# Substitutions in a nanobody against a Corynebacterium globin

A tyrosine stands out from a helix of this Corynebacterium globin, with a methionine nearby and several glutamates and arginines on the surrounding helices. This mixed surface is the site for the nanobody (VHH) examined here. All structures and changes in binding described below are computed predictions rather than experimental observations.

Target sequence: MYEALGGDAFFRRLVSGFYQQVRKDDLIGPMYPEDDWDGAEDRLRWFLAQYWGGPTTYNEQRGAPMLRRRHLPYPIGMAEAERWLELMNRSLDQFTAEELNEEQRGALVNHMERVAYMTINQPGEHPGMPTKRNLL

Starting nanobody: EVQLQESGGGLVQAGGSLRLSCAASGSSISDRFLGWYRQAPGKQREVVAVILRDGEIFYVDSVKGRFTISRDNAKNTVYLQMNSLKPEDTAVYYCNVKSRSRFNDGEWGKGTLVTVSS

A model of the two together, with the target as the first chain:
């Protein structure tokens, strides 16, 4: 799926469009430190690319100090997850039907829904509990 | 096109229980993102409980352990069992079914009023 979507260029456009909105959002924008916007874009782009069969950069970089600089200072509830998904859906709207068909979009949206809601159930650095359902 | 009809709202004393139903027609809900939302007077609509497309369930913290969302595929109906009700739960409750390829608002029911007296 990664190559069928256009590879890295697709995920760069998607994530850039998403964070342009997040910076301005009154609910989830404040959750990000001002000096970590580029890091946030890189991490999400690497994560999505790897999930869809692209490069394994996300796994290779997970322990690096730059990736660890970023943590959310606020608890993430369902309202934040829904706002996150709303803004991602708006970023998906930038693509034409030729660039992103309905089946591809449905697959991306289904995965993003799981990611957003699993974040609610995975608190902090030490969640302490294994789960049987790990979407990542 | 999915059409939704909520029922089961009413007046109940604190500590009581109600069961909301959302009957769907027009298409199956078995593989859809389903949710119950509520809107208290003067407030924005907020999410209460969802069933993801794969069947995984999530609740807002304020209702965990008290509310249970479920689905009956044979009746094409989604439910919200509400136990240990509090005055803070007073709201119009809405059922929602997301579209298959978008997170945007899909189809909404007309809502059912739940009033919890102290």

Residues are numbered sequentially along each chain, not by an antibody scheme. In the starting model, the target's tyrosine, Y117, meets the nanobody's F33 from CDR1 and V50, L52 and F58 from CDR2. Framework residues Y37 and V47 lie against target E82, while CDR3 reaches target N89, E102 and R105. Each round makes one substitution in the best design so far.

## Round 1: F103Y

F103Y, in CDR3, raises the predicted affinity. The phenylalanine rests against target E82, L85, E86, N89 and E113, with a backbone hydrogen bond to N89. Tyrosine keeps that bond and most of the packing, and adds a hydrogen bond to E82, so its hydroxyl appears to suit the acidic surroundings.

Elsewhere in the binder, R102 gains a salt bridge to target D93, N104 bonds to the backbone of target E86, and R53 settles against target E113. The benefit may be spread among these changes. F103Y is carried forward.

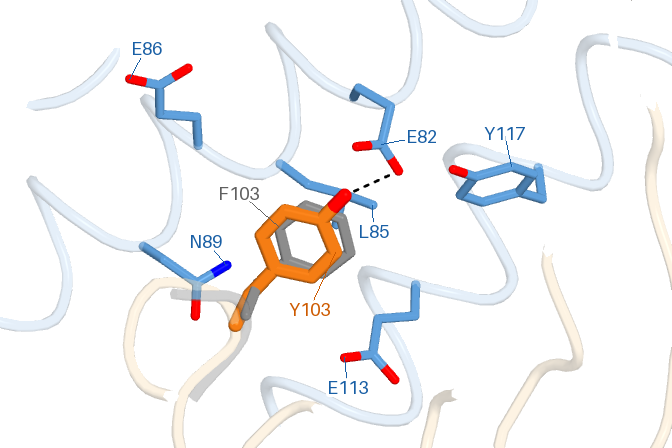
F103Y among target E82, L85, E86, N89, E113 and Y117, with the old side chain gray, the new one orange and target residues blue. In every panel, a dashed line is a polar contact in that particular model; a bond that most other predictions lack is treated as absent in the text.

## Round 2: L52V

With L52V in CDR2, the nanobody is predicted to bind more weakly. Both side chains touch target Y117, and binder F58 even gains contact with target I120. Valine is shorter and may cover the tyrosine ring less fully, although the contacts alone do not show this. Leucine stays.

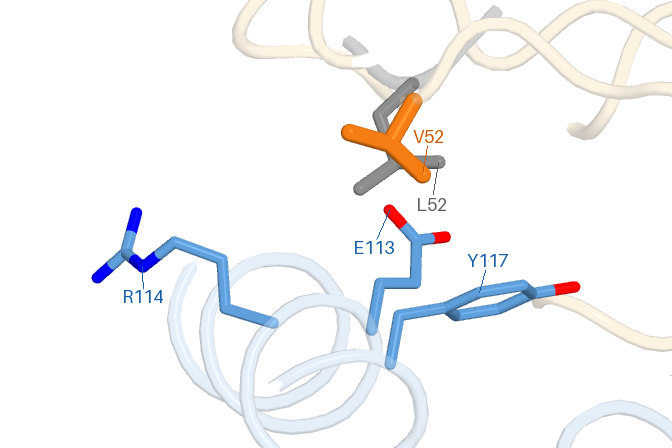
L52V beside target E113, R114 and Y117.

## Round 3: S101D

The CDR3 substitution S101D scores far below the best design so far. Serine forms a hydrogen bond to target E102 and lies against R105. Aspartate loses both interactions and sets a negative charge beside E102, making repulsion the likely cause. Binder N104 also loses its hold on target E86. Serine is retained.

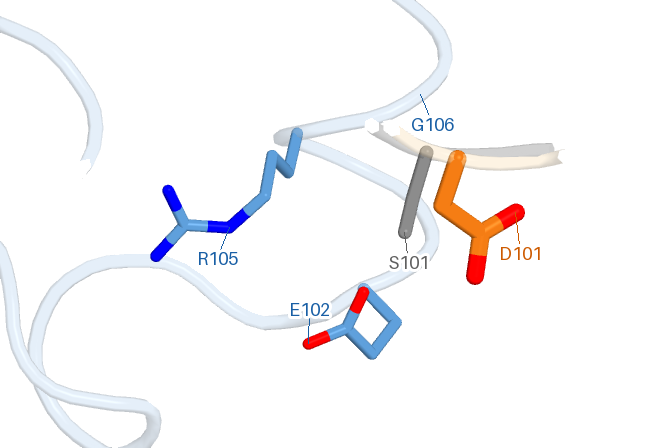
S101D near target E102, R105 and G106.

## Round 4: F33G

F33G, in CDR1, makes the modelled interaction much weaker. The phenylalanine ring lies against target E113 and Y117, whereas glycine makes no lasting contact. The nanobody shifts, separating its F58 from target M78 and its R102 from target D93. New polar links, from binder D54 to target N110 and binder E56 to target R114, do not make up the loss. The ring probably both buries surface and sets the binding orientation, and it is kept.

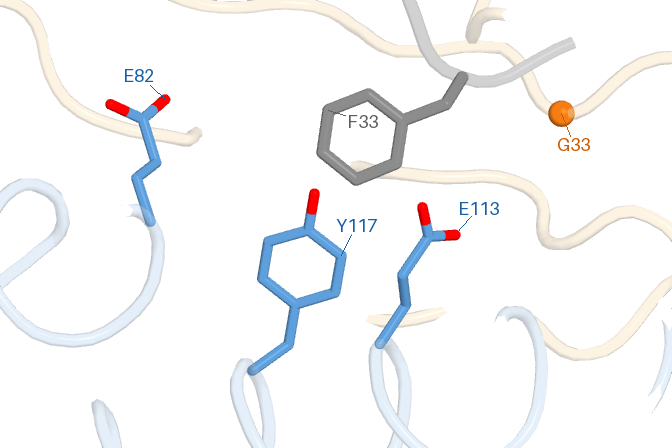
F33G with target E82, E113 and Y117.

## Round 5: R102P

Predicted affinity is lower with R102P in CDR3. Arginine forms salt bridges with target D93 and E102, despite lying near the positive R105. Proline removes that like-charge pairing and still touches R105, but loses the bridges. Its binder neighbours S101 and Y103 also lose their hydrogen bonds to target E102 and E82, perhaps because proline constrains the loop. Gains elsewhere, including a salt bridge from binder K98 to target E82, fall short, so R102 remains.

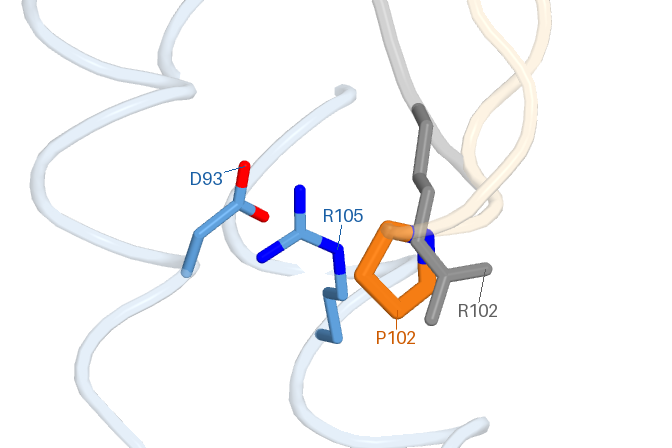
R102P near target D93 and R105, with the old binder laid onto the new pose.

## Round 6: V50L

V50L, in CDR2, is far inferior by the score. Valine contacts both M78 and Y117 of the target. Leucine keeps only Y117, and binder Y103 loses its hydrogen bond to target E82. Since both side chains are hydrophobic, shape is the likely problem: the longer leucine may not fit where the compact, beta-branched valine does. The substitution is discarded.

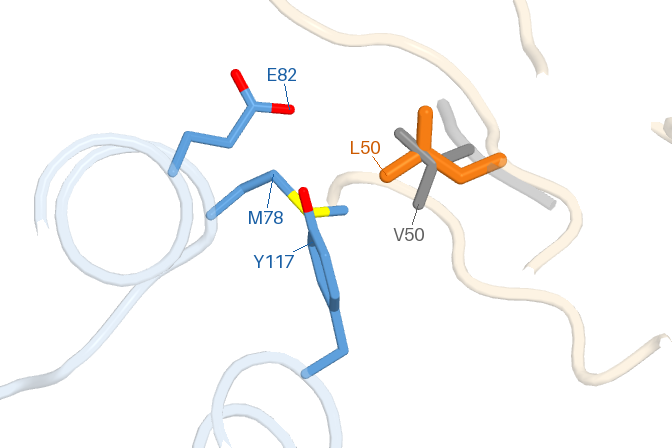
V50L beside target M78, E82 and Y117.

## Round 7: N104H

The modelled interaction gets weaker with N104H in CDR3. Asparagine rests on target E86 and bonds to its backbone. Histidine instead leans on target N89 and forms a hydrogen bond to D93. The small amide may approach the helix backbone more easily than the ring can, with the new partners a poor exchange. N104 stays.

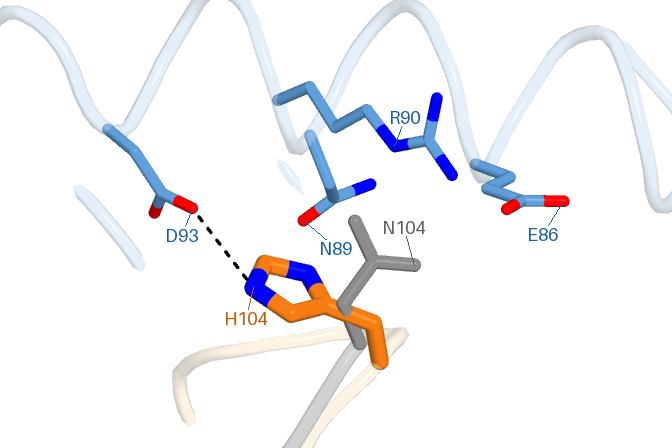
N104H with target E86, N89, R90 and D93.

## Round 8: R100K

R100K, also in CDR3, leaves predicted affinity about the same. Arginine and lysine each only graze target G106. The charge is preserved and little contact is at stake, which fits the neutral result. The design keeps R100.

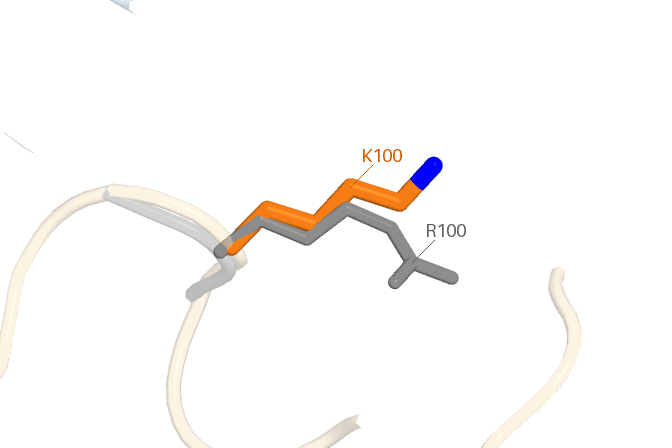
R100K, with no target residue close enough to be drawn.

## Round 9: Y103K

The Y103K variant scores below the best design so far. Tyrosine packs against target L85, N89 and E113 and forms hydrogen bonds to E82 and N89, but lysine finds no stable partner, even among nearby glutamates. Binder S101, R102 and N104 also lose contacts, although I57, F58 and K98 gain some. A broad, rigid ring seems to seat CDR3 better than a flexible, charged chain. Y103 is retained.

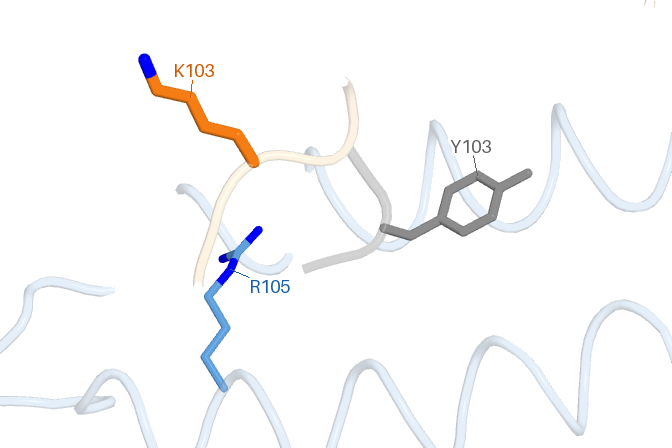
Y103K and target R105, with the old binder laid onto the new pose.

## Round 10: V50E

V50E is predicted to bind far more weakly. The variant cannot be placed reliably on the target, so its contacts are unknown. Valine sits against target M78 and Y117, and burying a carboxylate in that largely nonpolar space would probably be costly. Valine remains.

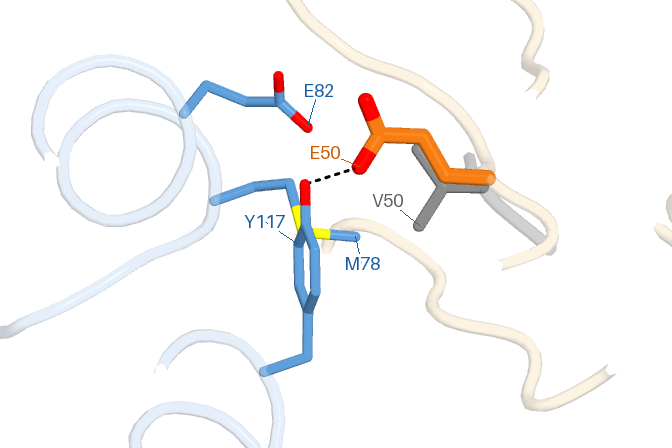
V50E with target M78, E82 and Y117.

## Round 11: R53V

R53V, in CDR2, scores about level with the best design so far. Arginine touches target N110 and E113 and forms a salt bridge with the latter, while valine keeps only the N110 contact. The bridge may contribute little overall, as is common when charged groups can interact with water instead. The substitution is not adopted.

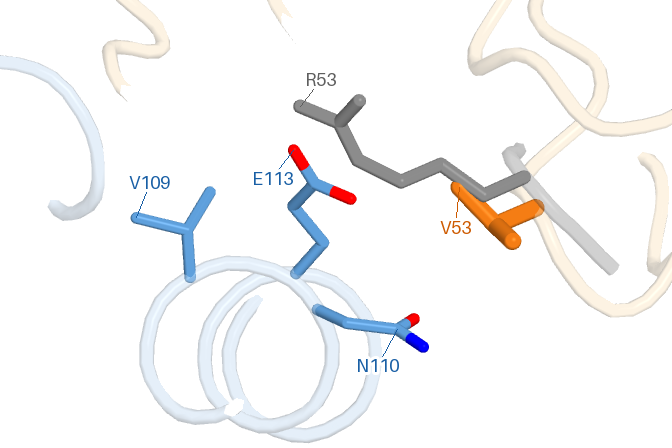
R53V beside target V109, N110 and E113.

## Round 12: L52S

Predicted affinity is much lower with L52S. Leucine lies against target Y117, but the serine variant yields no dependable binding geometry. Taken with the milder loss from valine, this suggests that position 52 needs both hydrophobic character and enough reach. L52 is kept.

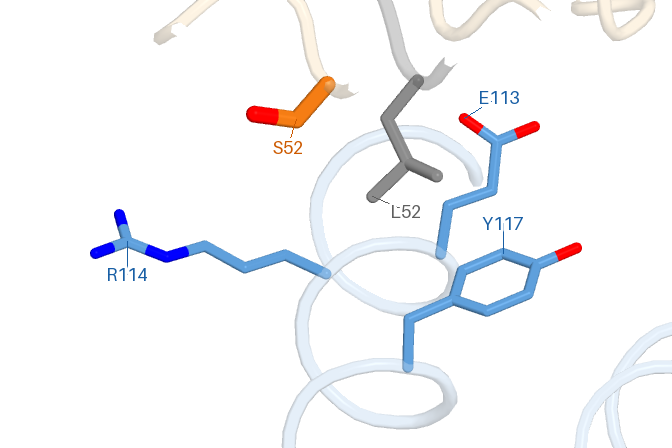
L52S with target E113, R114 and Y117.

## Round 13: E56V

E56V, in CDR2, makes no appreciable difference to the modelled interaction. Neither glutamate nor valine holds a steady contact with the target here, which may explain why losing the charge is tolerated. E56 stays.

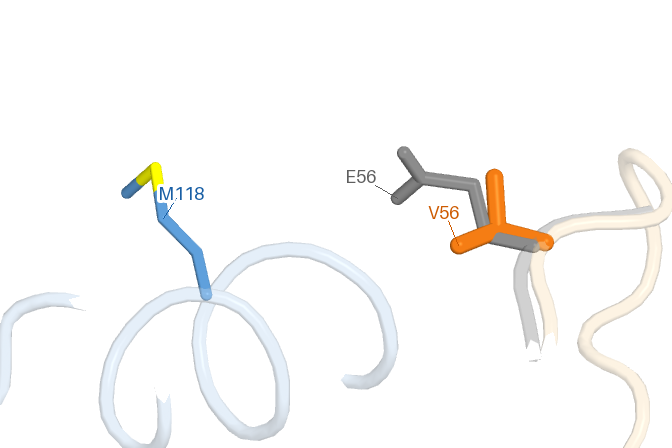
E56V near target M118.

## Round 14: V50Y

V50Y scores far below the best design so far. Its placement on the target is too uncertain to interpret. A tyrosine ring is plausibly too large for the space that valine fills against target M78 and Y117. Leucine, glutamate and tyrosine differ in chemistry but are all bigger than valine, so a size limit would account for all three results. V50 is retained.

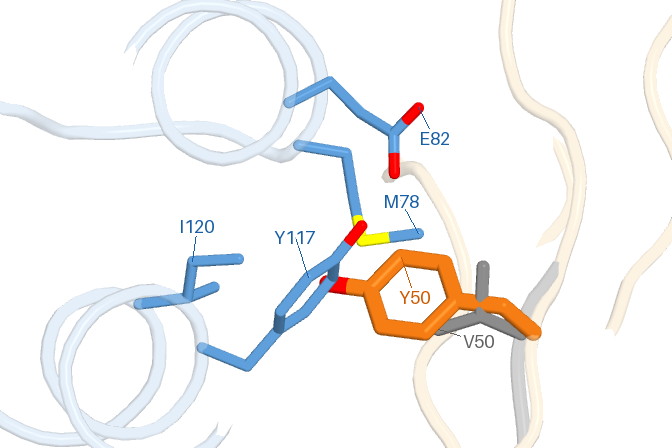
V50Y laid onto the earlier design's pose, with target M78, E82, Y117 and I120.

## Round 15: D54Y

With D54Y in CDR2, predicted binding is essentially unchanged. Aspartate only brushes target R114, whereas tyrosine rests on N110. Binder E56 gains a salt bridge to target R114, and binder N104 loses its packing against target E86. These changes may offset one another, and the design keeps D54.

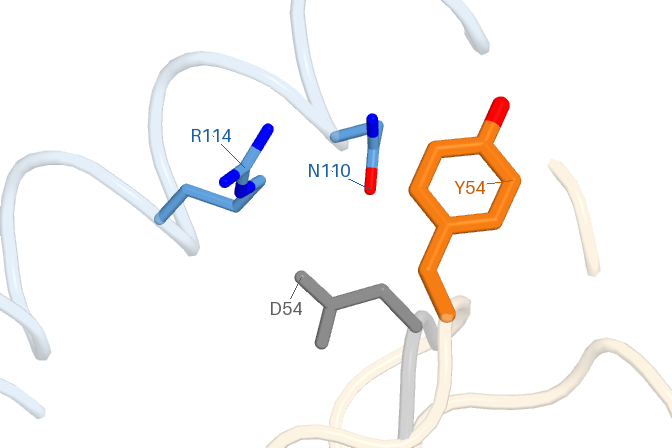
D54Y beside target N110 and R114.

## Round 16: R53Q

The modelled interaction becomes much weaker with R53Q. Glutamine replaces arginine's packing and salt bridge with hydrogen bonds to target N110 and E113, and the nanobody shifts. Binder F58 and K98 gain contacts, but S101 loses its bond to target E102, and Y103 loses both its bond to target E82 and its packing on L85.

Loss of charge alone cannot explain the result, since valine is tolerated here. Glutamine's hydrogen bonds may instead favor an orientation that suits CDR3 poorly. R53 remains.

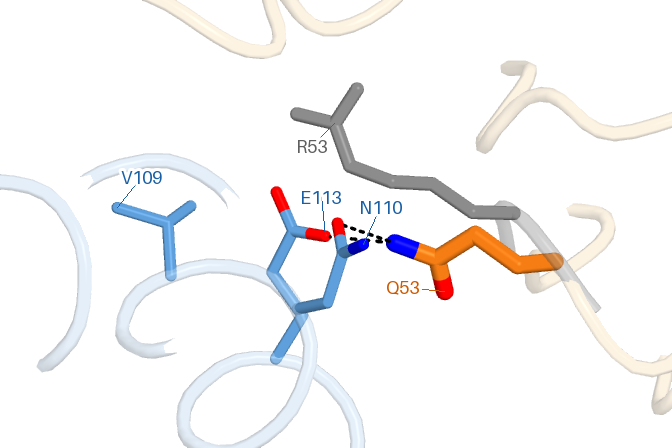
R53Q with target V109, N110 and E113.

## Round 17: I57A

I57A, in CDR2, is predicted to bind more tightly. Isoleucine has no persistent target contact, but with alanine the backbone forms a hydrogen bond to target N121. Binder E56 also bonds to N121, and F58 reaches target I120. The smaller side chain may let this stretch settle closer to the target loop.

The gain comes although binder Y103 loses its bond to target E82, R102 its bridge to target D93, and R53 its packing on target E113. I57A is carried forward with F103Y.

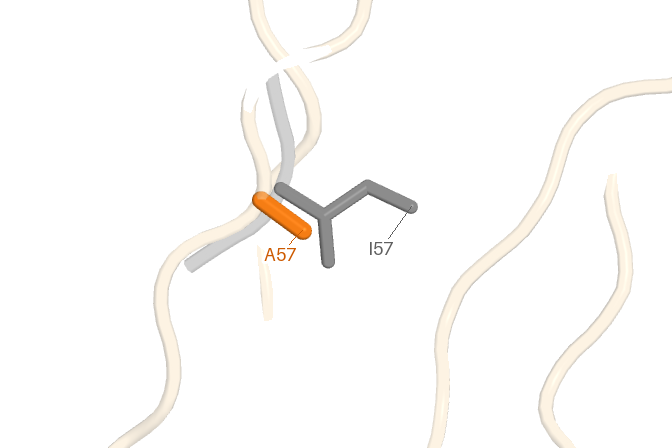
I57A, with no target residue near enough to be drawn.

## Round 18: D105E

D105E, in CDR3, is neither clearly superior nor inferior by the score. Neither acidic side chain engages the target steadily. The salt bridge from binder R102 to target D93 returns without evident benefit, suggesting that it matters little by itself. D105 is kept.

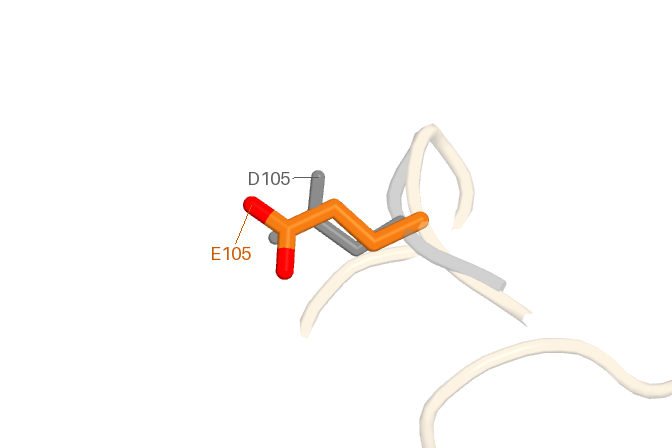
D105E, with no target residue within drawing range.

## The resulting design: F103Y/I57A

The best design overall is F103Y/I57A. It scores far above the starting nanobody, and its interface is predicted with confidence.

Final sequence: EVQLQESGGGLVQAGGSLRLSCAASGSSISDRFLGWYRQAPGKQREVVAVILRDGEAFYVDSVKGRFTISRDNAKNTVYLQMNSLKPEDTAVYYCNVKSRSRYNDGEWGKGTLVTVSS

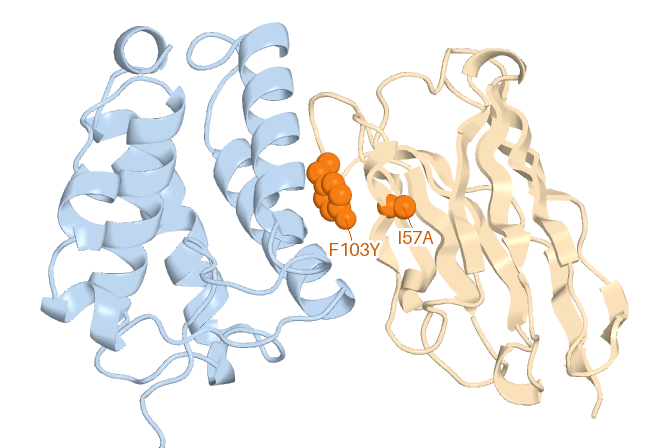
The whole F103Y/I57A complex, with the target pale blue, the binder pale orange and the substituted side chains as orange spheres.

## What this target wants from a binder

The predictions favor a closely fitted hydrophobic cluster around target Y117 and M78. On the binder, this means a ring at position 33, a compact valine at 50 and a side chain with leucine's reach at 52. F58 and the framework residues Y37 and V47 extend this surface, though their importance is untested. Alanine is preferred to isoleucine at 57, apparently because it helps the backbone meet target N121.

In CDR3, the predictions favor a neutral hydrogen-bonding serine at 101 and a positive arginine at 102, both facing target E102. They also favor tyrosine at 103, against target L85 and N89, and asparagine at 104, against the backbone of target E86. Binder positions 54, 56, 100 and 105 each tolerate the one substitution tried, while 53 accepts arginine or valine.

The changes to avoid, according to the predictions, are enlarging residue 50, shrinking 33 or 52, and placing an acid at 101 beside target E102. Proline at 102, lysine at 103, histidine at 104 and glutamine at 53 are also disfavored. The last of these shows why new hydrogen bonds must be judged together with what happens across the rest of the interface.